Researcher: The target is the S subunit of a restriction endonuclease from Bacteroidaceae, or possibly one domain of it. The binder is a nanobody, numbered sequentially along its chain.

Target sequence: MGKPNVRIAECLECTSSTLQESEVSEVGTYPVYGANGIVGYLDSYNTSDEAIIYIVKDGSGVGSVAYVKGRCSATGTLNILTAQKDYSLQFLYYLLKVFNYDPYKTGMAIPHIYFKDYGKTKIFCPSYNVQLLYARMLVAIDTKLLTEEKYLYRLNCQKQYLLRQMFI

Starting nanobody: QVQLAESGGGLVQPGGSLRLSCSASGGIDSFDDVGWYRQAPGKQRELVASIGTNPIFGTNYADSVKGRFTISRDNVEKRVYLEMNNLKPEDTAVYYCNAIKDLRFYWGQGTQVTVSS

In silico complex, binder last:
């Protein structure tokens, strides 16, 4: 484990959106993301055609992080993040998922975070090739966890059904 | 105890093609993710391509090889392939198979690819 060596703002570029949920349709070519996931669709997009991270920057779920591949739009409730040269967006996604946003939250009743604040925090980034290697490992683990969670859910449903048949 | 084996390297002219193959003792398809790295003399080892089971993040390519190289799995032969087309002298390197299983990385011994007139 290395010591923090780079600021988040040196690894990621942040942009924002003025898109409101009221402007979004139920149908369209590209998804639109808001604080709670997909909120609708549009035939246009406001992000790059590669991939982004978005972070919920205010309200319910502040600090929630998602990785999106492909063309999409984000509403004004999100910070849109892309990787700087020599940084893996996938690696940074996993780092941001465990990042502690509490010191940067303002407005205790309705919390807010700002990239200009949390972007100053130093994190540890190994070399680009090591970032890619670790990202592959973390994706593999996540994929396995999702598979096991689905299996556990099915077993629990089966157990509940059998209990109801036996006693009710 | 896990052994990765590469094959398919060699000498080829610029613009030529090669197909690298990676296999493992117990089947390459049992691994969570399989990739190819390369290392040219005096350079750091770099990721060329990887293929895993994740529906969103499963296949990745370095920018320098996009459109020229294709990684694939063959479930019948239990191998992972790297199809290398339109080869350039800059692609000259030792190519290593790398795989992920049970929170561990495994590396092959490498196969030389030389692109030269």
């Amino acid at each position: 484990m290395g010591k923090p060596n780079v600021r988040i703002a040196e690894c990621l570029e942040c942009t924002s959106s003025t898109l409101q949920e009221s402007e979004v349709s139920e149908v369209g070519t590209y998804p639109v993301y808001g604080a709670n996931g997909i909120v609708g669709y549009l035939d246009s997009y406001n992000t790059s055609d590669e991939a982004i991270i978005y972070i919920v920057k205010d309200g319910s779920g502040v600090g929630s992080v998602a990785y999106v591949k492909g063309r999409c739009s984000a509403t004004g409730t999100l910070n849109i993040l892309t990787a700087q040269k020599d940084y893996s967006l996938q690696f940074l996604y996993y780092l941001l998922k465990v990042f502690n946003y509490d010191p940067y939250k303002t407005g205790m009743a309705i919390p807010h975070i700002y990239f200009k604040d949390y972007g100053k925090t130093k994190i540890f980034c190994p070399s680009y090739n090591v970032q890619l290697l670790y990202a592959r490992m973390l994706v593999a683990i996540d994929t396995k966890l999702l598979t096991e969670e689905k299996y556990l859910y099915r077993l629990n449903c089966q157990k509940q059904y059998l209990l109801r048949q036996m006693f009710i | 105890q896990v052994q990765l084996a590469e094959s398919g390297g060699g000498l080829v002219q610029p613009g030529g093609s090669l197909r690298l193959s990676c296999s493992a003792s117990g089947g390459i398809d049992s691994f969570d993710d399989v990739g190819w790295y390369r290392q040219a003399p005096g350079k750091q080892r770099e990721l060329v391509a990887s293929i895993g089971t994740n529906p969103i993040f499963g296949t990745n390519y370095a920018d320098s090889v996009k459109g020229r190289f294709t990684i694939s799995r063959d479930n019948v032969e239990k191998r992972v392939y790297l199809e290398m087309n339109n080869l350039k002298p800059e692609d000259t390197a030792v190519y290593y198979c790398n795989a992920i299983k049970d929170l561990r990385f495994y590396w092959g011994q490498g196969t030389q690819v030389t692109v030269s007139s």

Where is the site?

Modeller: Mainly on a helical stretch of the target from N129 to K144, with Q90 and the strand residue Y67 alongside. All structures and outcomes here come from computation, with no affinity measured.

Target R136 forms a salt bridge with binder D33 and hydrogen bonds with binder Y37 and N98, while target K144 pairs with binder D32 and D102. The nanobody's I100, L103 and F105 cover a hydrophobic patch around target M137, and its N54 and F57 lie against target V139. Each step is compared with the reference, the best design so far.

Researcher: What does I56Y do in the binder's CDR2?

Modeller: Computed binding goes down. I56 only grazes target K69, and with tyrosine there is no reliable placement of the nanobody. The larger ring may be hard to accommodate, but so faint a starting contact explains little.

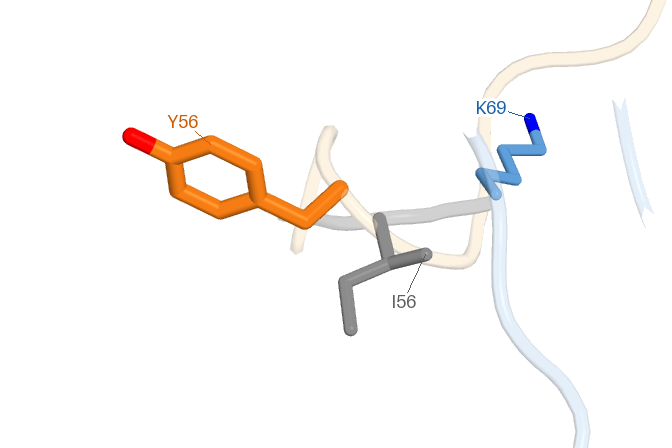
I56Y beside target K69, with the old side chain in gray, the new one in orange and the target in blue. Only one of the repeated predictions is pictured each time, with dashes for its possible hydrogen bonds; the text counts only contacts that most of the models share.

Researcher: And N54Q, in the same loop?

Modeller: It scores far below the reference. Binder N54 rests against target V139 and hydrogen bonds to T143, whereas the glutamine variant has no dependable pose. Glutamine keeps the amide but adds a carbon, which may carry it past its partner.

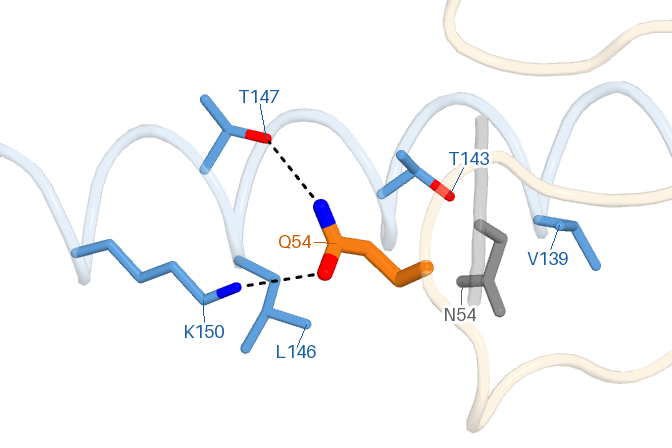
N54Q with target V139, T143, L146, T147 and K150.

Researcher: What about G35K in CDR1?

Modeller: The predicted effect is strongly negative. Binder G35 just brushes target R136, and with lysine the complex is uncertain. A long side chain would probably crowd that arginine and the binder residues around it.

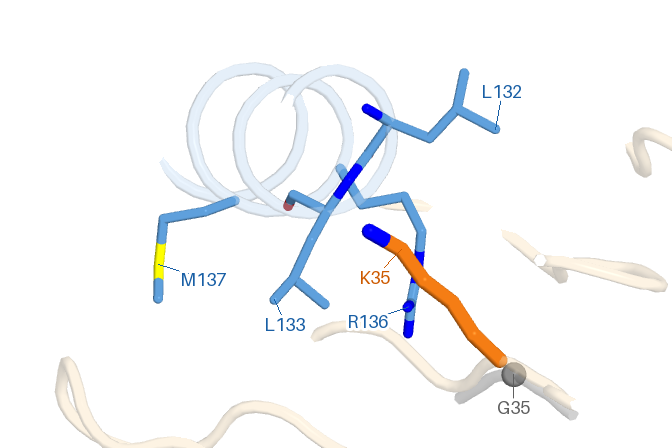
G35K laid onto the reference pose, with target L132, L133, R136 and M137.

Researcher: How does D33Y fare, also in CDR1?

Modeller: Computed binding drops sharply, and no convincing pose emerges. Tyrosine cannot supply the negative charge that binder D33 offers target R136, and it needs much more room. Either could account for the loss.

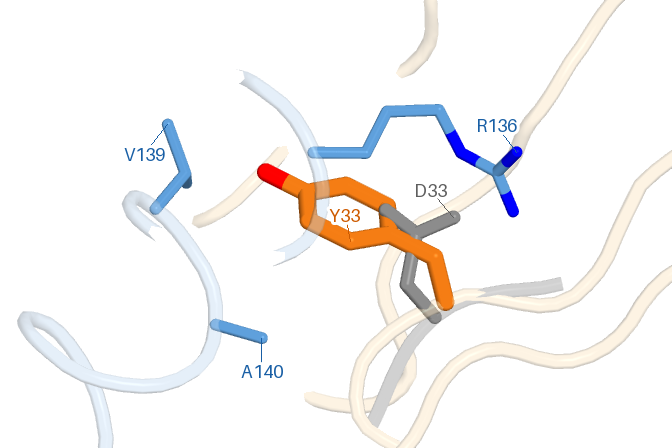
D33Y overlaid on the reference pose, near target R136, V139 and A140.

Researcher: Over in CDR3, what happens with F105K?

Modeller: It comes out far behind in the prediction. Binder F105 lies against target L133, Y134 and M137, while the lysine variant cannot be placed with confidence. Bringing a charge onto this hydrophobic patch is probably costly, since it would have to shed water.

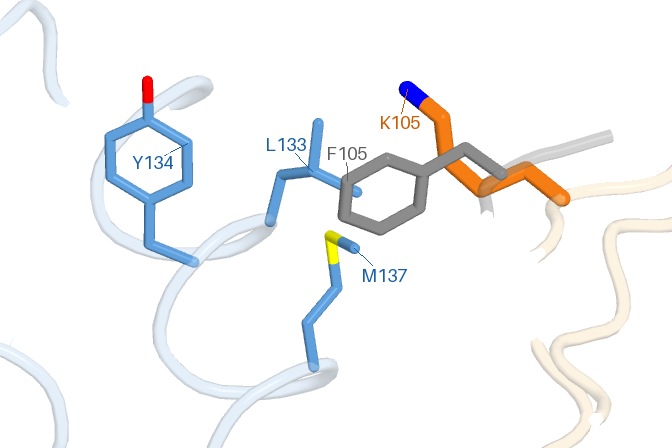
F105K with target L133, Y134 and M137.

Researcher: And N54W?

Modeller: That is predicted to diminish binding greatly. The binder's contacts from N54 to target V139 and T143 give way to an uncertain complex. Since glutamine also falls far behind, I infer that the position suits a short polar side chain.

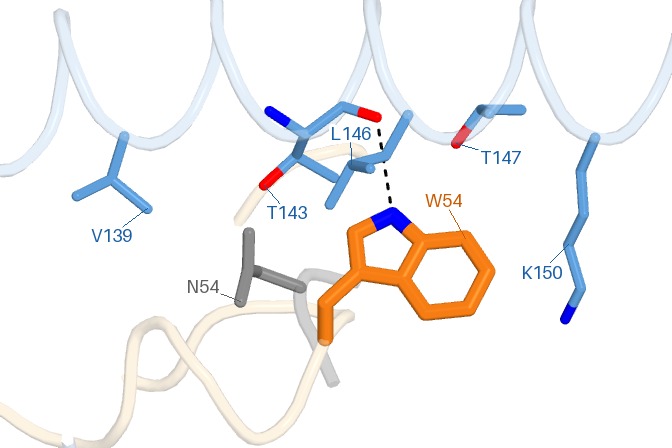
N54W with target V139, T143, L146, T147 and K150.

Researcher: What does F105S give?

Modeller: It scores below the reference. Serine only skims target L133 and M137 and no longer reaches Y134, and binder S50 also loses its packing against target R136. A small polar side chain seems to leave the hydrophobic patch poorly covered.

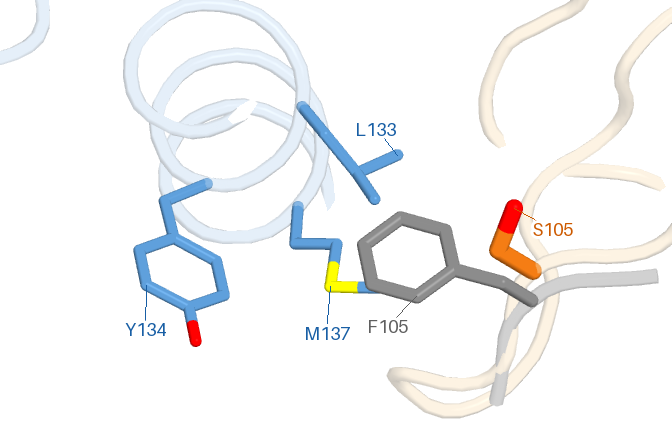
F105S with target L133, Y134 and M137.

Researcher: How about S50N in CDR2?

Modeller: Computed binding goes up, and S50N is carried forward as the new reference. Both serine and asparagine sit against target R136. The somewhat larger amide may fit the arginine more snugly, but the partner is unchanged, so the contacts do not establish the reason.

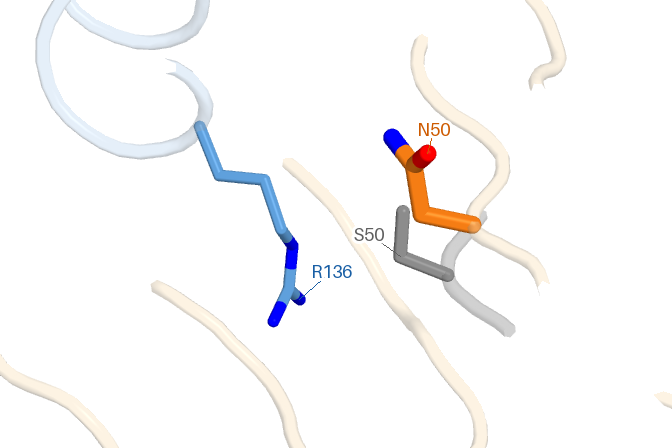
S50N beside target R136.

Researcher: What is the effect of F105L on that design?

Modeller: The predicted effect is positive, so F105L joins S50N in the reference. Leucine packs against target L133 and M137, as phenylalanine does in the S50N design. Elsewhere, binder I56 and F57 gain backbone hydrogen bonds to target K69 and Q90 respectively, while binder L103 loses contact with target I141.

Unlike lysine or serine, leucine keeps the position hydrophobic. Its smaller size may let the nanobody settle differently, which would fit those changes in CDR2.

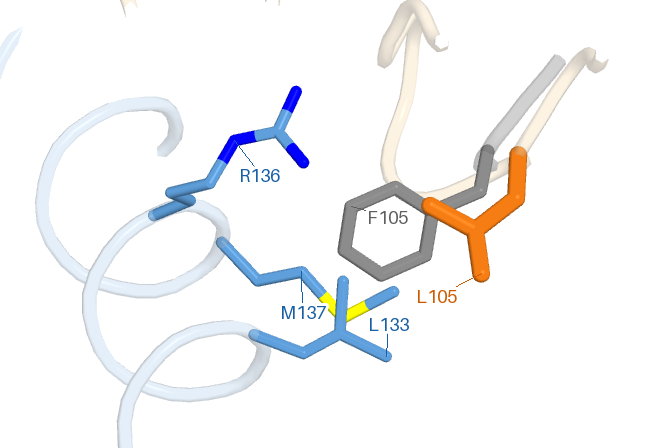
F105L with target L133, R136 and M137.

Researcher: And F57M in CDR2?

Modeller: It is predicted to boost binding and is kept too. In the design it replaces, binder F57 packs against target Y67, Y93 and V139, with a backbone hydrogen bond to Q90. Methionine retains all of that and adds packing against target Q90 and Y94. Its flexible chain probably follows this tyrosine-rich surface better than a rigid ring.

Binder N54 also gains packing against target T143, and binder K66 forms a salt bridge with target E50, although binder I56 loses its hydrogen bond to target K69. The gain may therefore extend beyond the methionine itself.

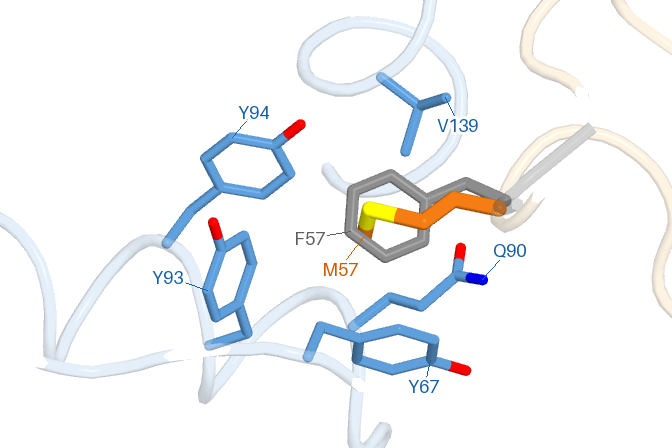
F57M with target Y67, Q90, Y93, Y94 and V139.

Researcher: What does D33E do?

Modeller: It scores far below the reference. Binder D33 both packs against target R136 and forms a salt bridge with it, but glutamate yields no trustworthy pose. The charge is conserved, so length looks important. Together with D33Y, this suggests a close fit that suits the short acid.

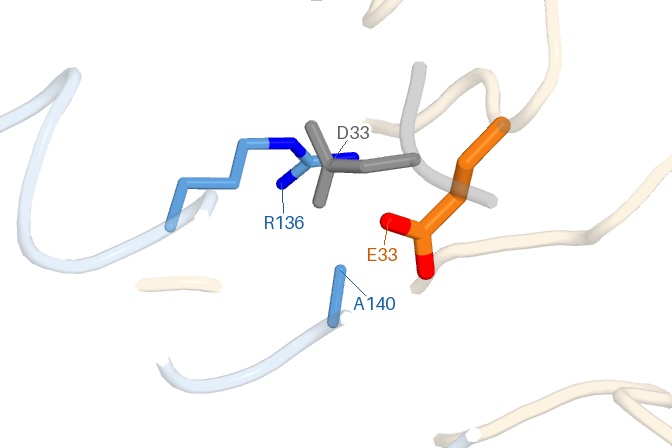
D33E with target R136 and A140.

Researcher: And G35L?

Modeller: Computed binding falls steeply. The binder glycine's light touch on target R136 is replaced by an unresolved arrangement. Leucine is uncharged, so repulsion from the arginine cannot be the whole story at this position, and bulk is the likelier shared cause.

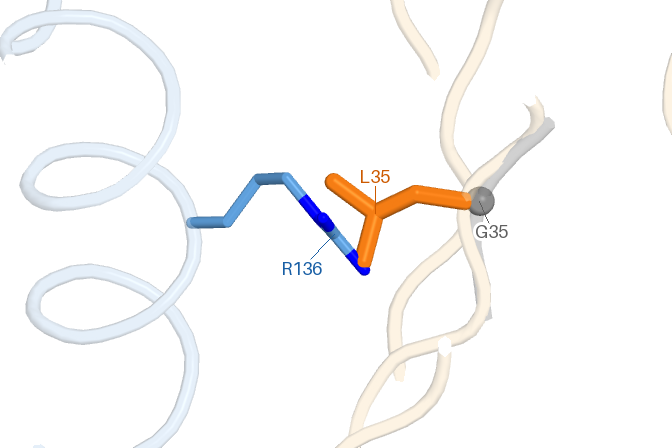
G35L superimposed on the reference pose, beside target R136.

Researcher: How does N50P compare?

Modeller: It lands far behind in the prediction. Binder N50 lies against target R136, while the proline variant has no credible pose. Proline restricts the backbone and lacks an amide hydrogen, so it may distort the strand leading into CDR2.

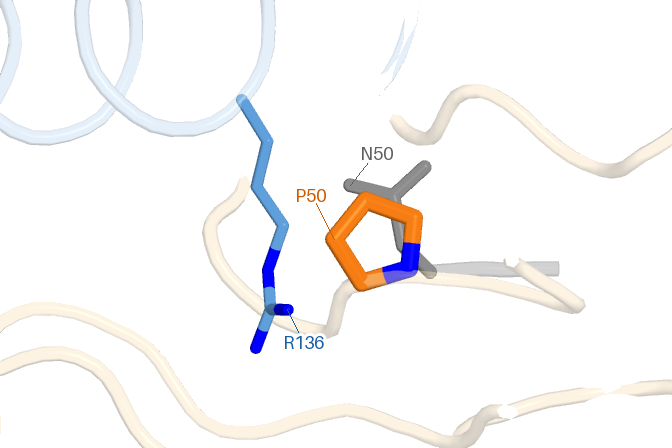
N50P beside target R136.

Researcher: What about G35Q?

Modeller: This is predicted to diminish binding severely. Glutamine could in principle accept a hydrogen bond from target R136, which the binder's glycine only grazes, yet the nanobody finds no reliable position. A polar group apparently does not make up for the added volume.

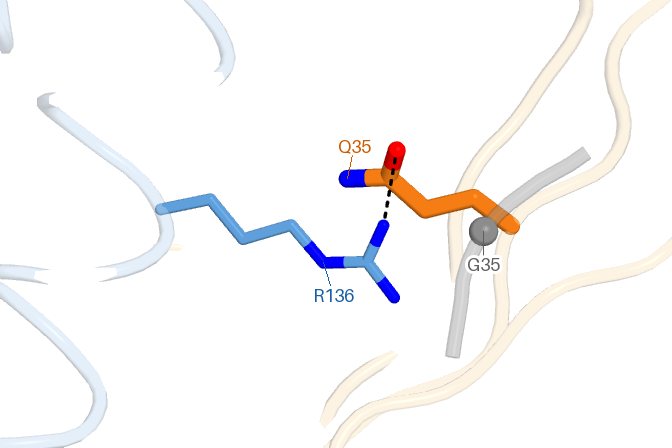
G35Q beside target R136.

Researcher: And G35R?

Modeller: The predicted effect is again strongly negative, with no well-defined complex. Arginine would put bulk and a like charge where binder G35 approaches target R136. Charged, polar and hydrophobic replacements all fall far behind, which points to a lack of space, though the binder's own fold might also depend on glycine.

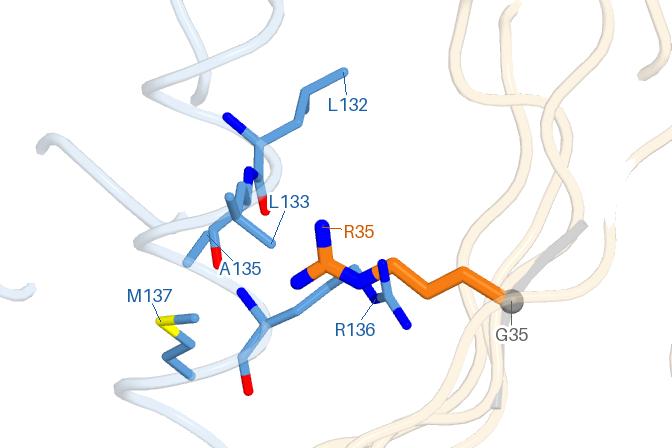
G35R laid onto the reference pose, with target L132, L133, A135, R136 and M137.

Researcher: What happens with L105E?

Modeller: Computed binding goes down by a wide margin. Binder L105 covers target L133 and M137, and with glutamate the pose becomes uncertain. As lysine does the same, the likely problem is a charge of either sign against this nonpolar surface.

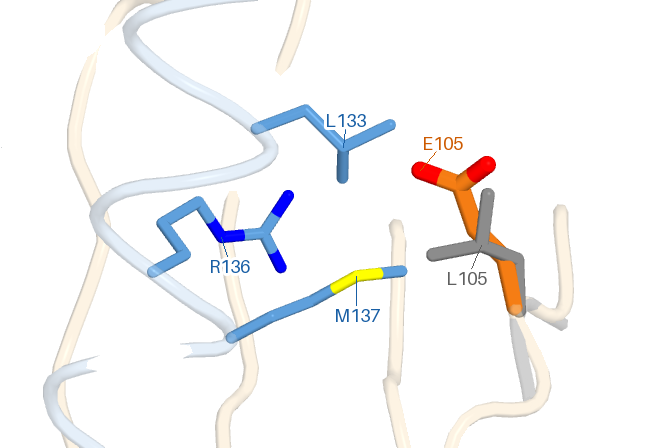
L105E overlaid on the reference pose, with target L133, R136 and M137.

Researcher: And T59Q in CDR2?

Modeller: It comes out about level in the prediction, so the reference keeps T59. Threonine and glutamine both make only glancing contact with target K69. The position seems peripheral enough to take a longer polar side chain without gain or loss.

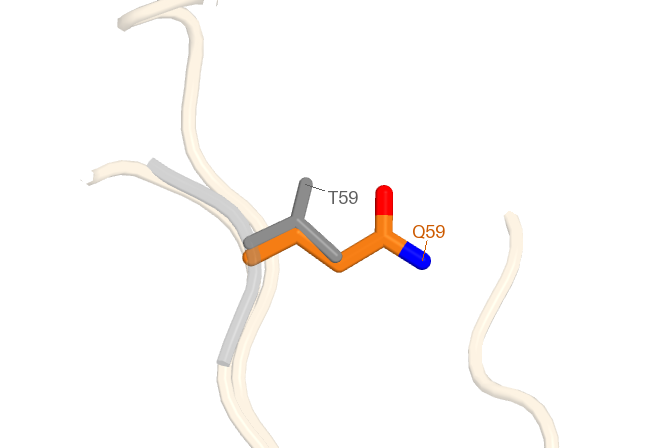
T59Q, with no target residue close enough to be drawn.

Researcher: Which design is best overall?

Modeller: The one with S50N+F57M+F105L. It scores far above the starting nanobody, and its interface is predicted with confidence, though real binding remains unknown.

Final nanobody: QVQLAESGGGLVQPGGSLRLSCSASGGIDSFDDVGWYRQAPGKQRELVANIGTNPIMGTNYADSVKGRFTISRDNVEKRVYLEMNNLKPEDTAVYYCNAIKDLRLYWGQGTQVTVSS

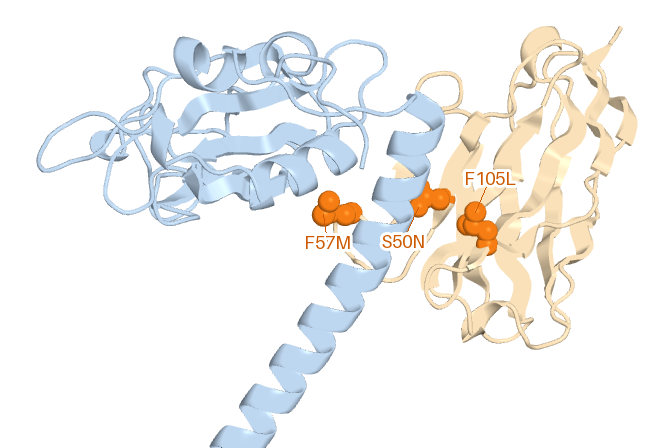
The final complex, with the target in pale blue, the binder in pale orange and the side chains that differ from the start as orange spheres.

Researcher: So what does this target want from a binder?

Modeller: The predictions favor a closely fitted surround for target R136. Binder D33 supplies the salt bridge, Y37 and N98 give hydrogen bonds, and L47, N50 and I100 pack against it. Aspartate is preferred at 33, asparagine over serine at 50, and glycine at 35.

They also favor hydrophobic cover for target L133, M137 and I141, provided by binder I100, L103 and L105, with leucine ahead of phenylalanine at 105. In CDR2, flexible M57 suits the surface around target Y67, Y93 and Y94, and short, polar N54 suits target T143. Binder D32 and D102 pair with target K144, and binder K66 with target E50, though no substitution tests those salt bridges.

The things to avoid, according to the predictions, are larger side chains at binder positions 33, 35 and 54, proline at 50, tyrosine at 56, and charged or small polar residues at 105. Even a substitution that keeps the chemistry, such as D33E or N54Q, can lower computed binding sharply when it changes the reach.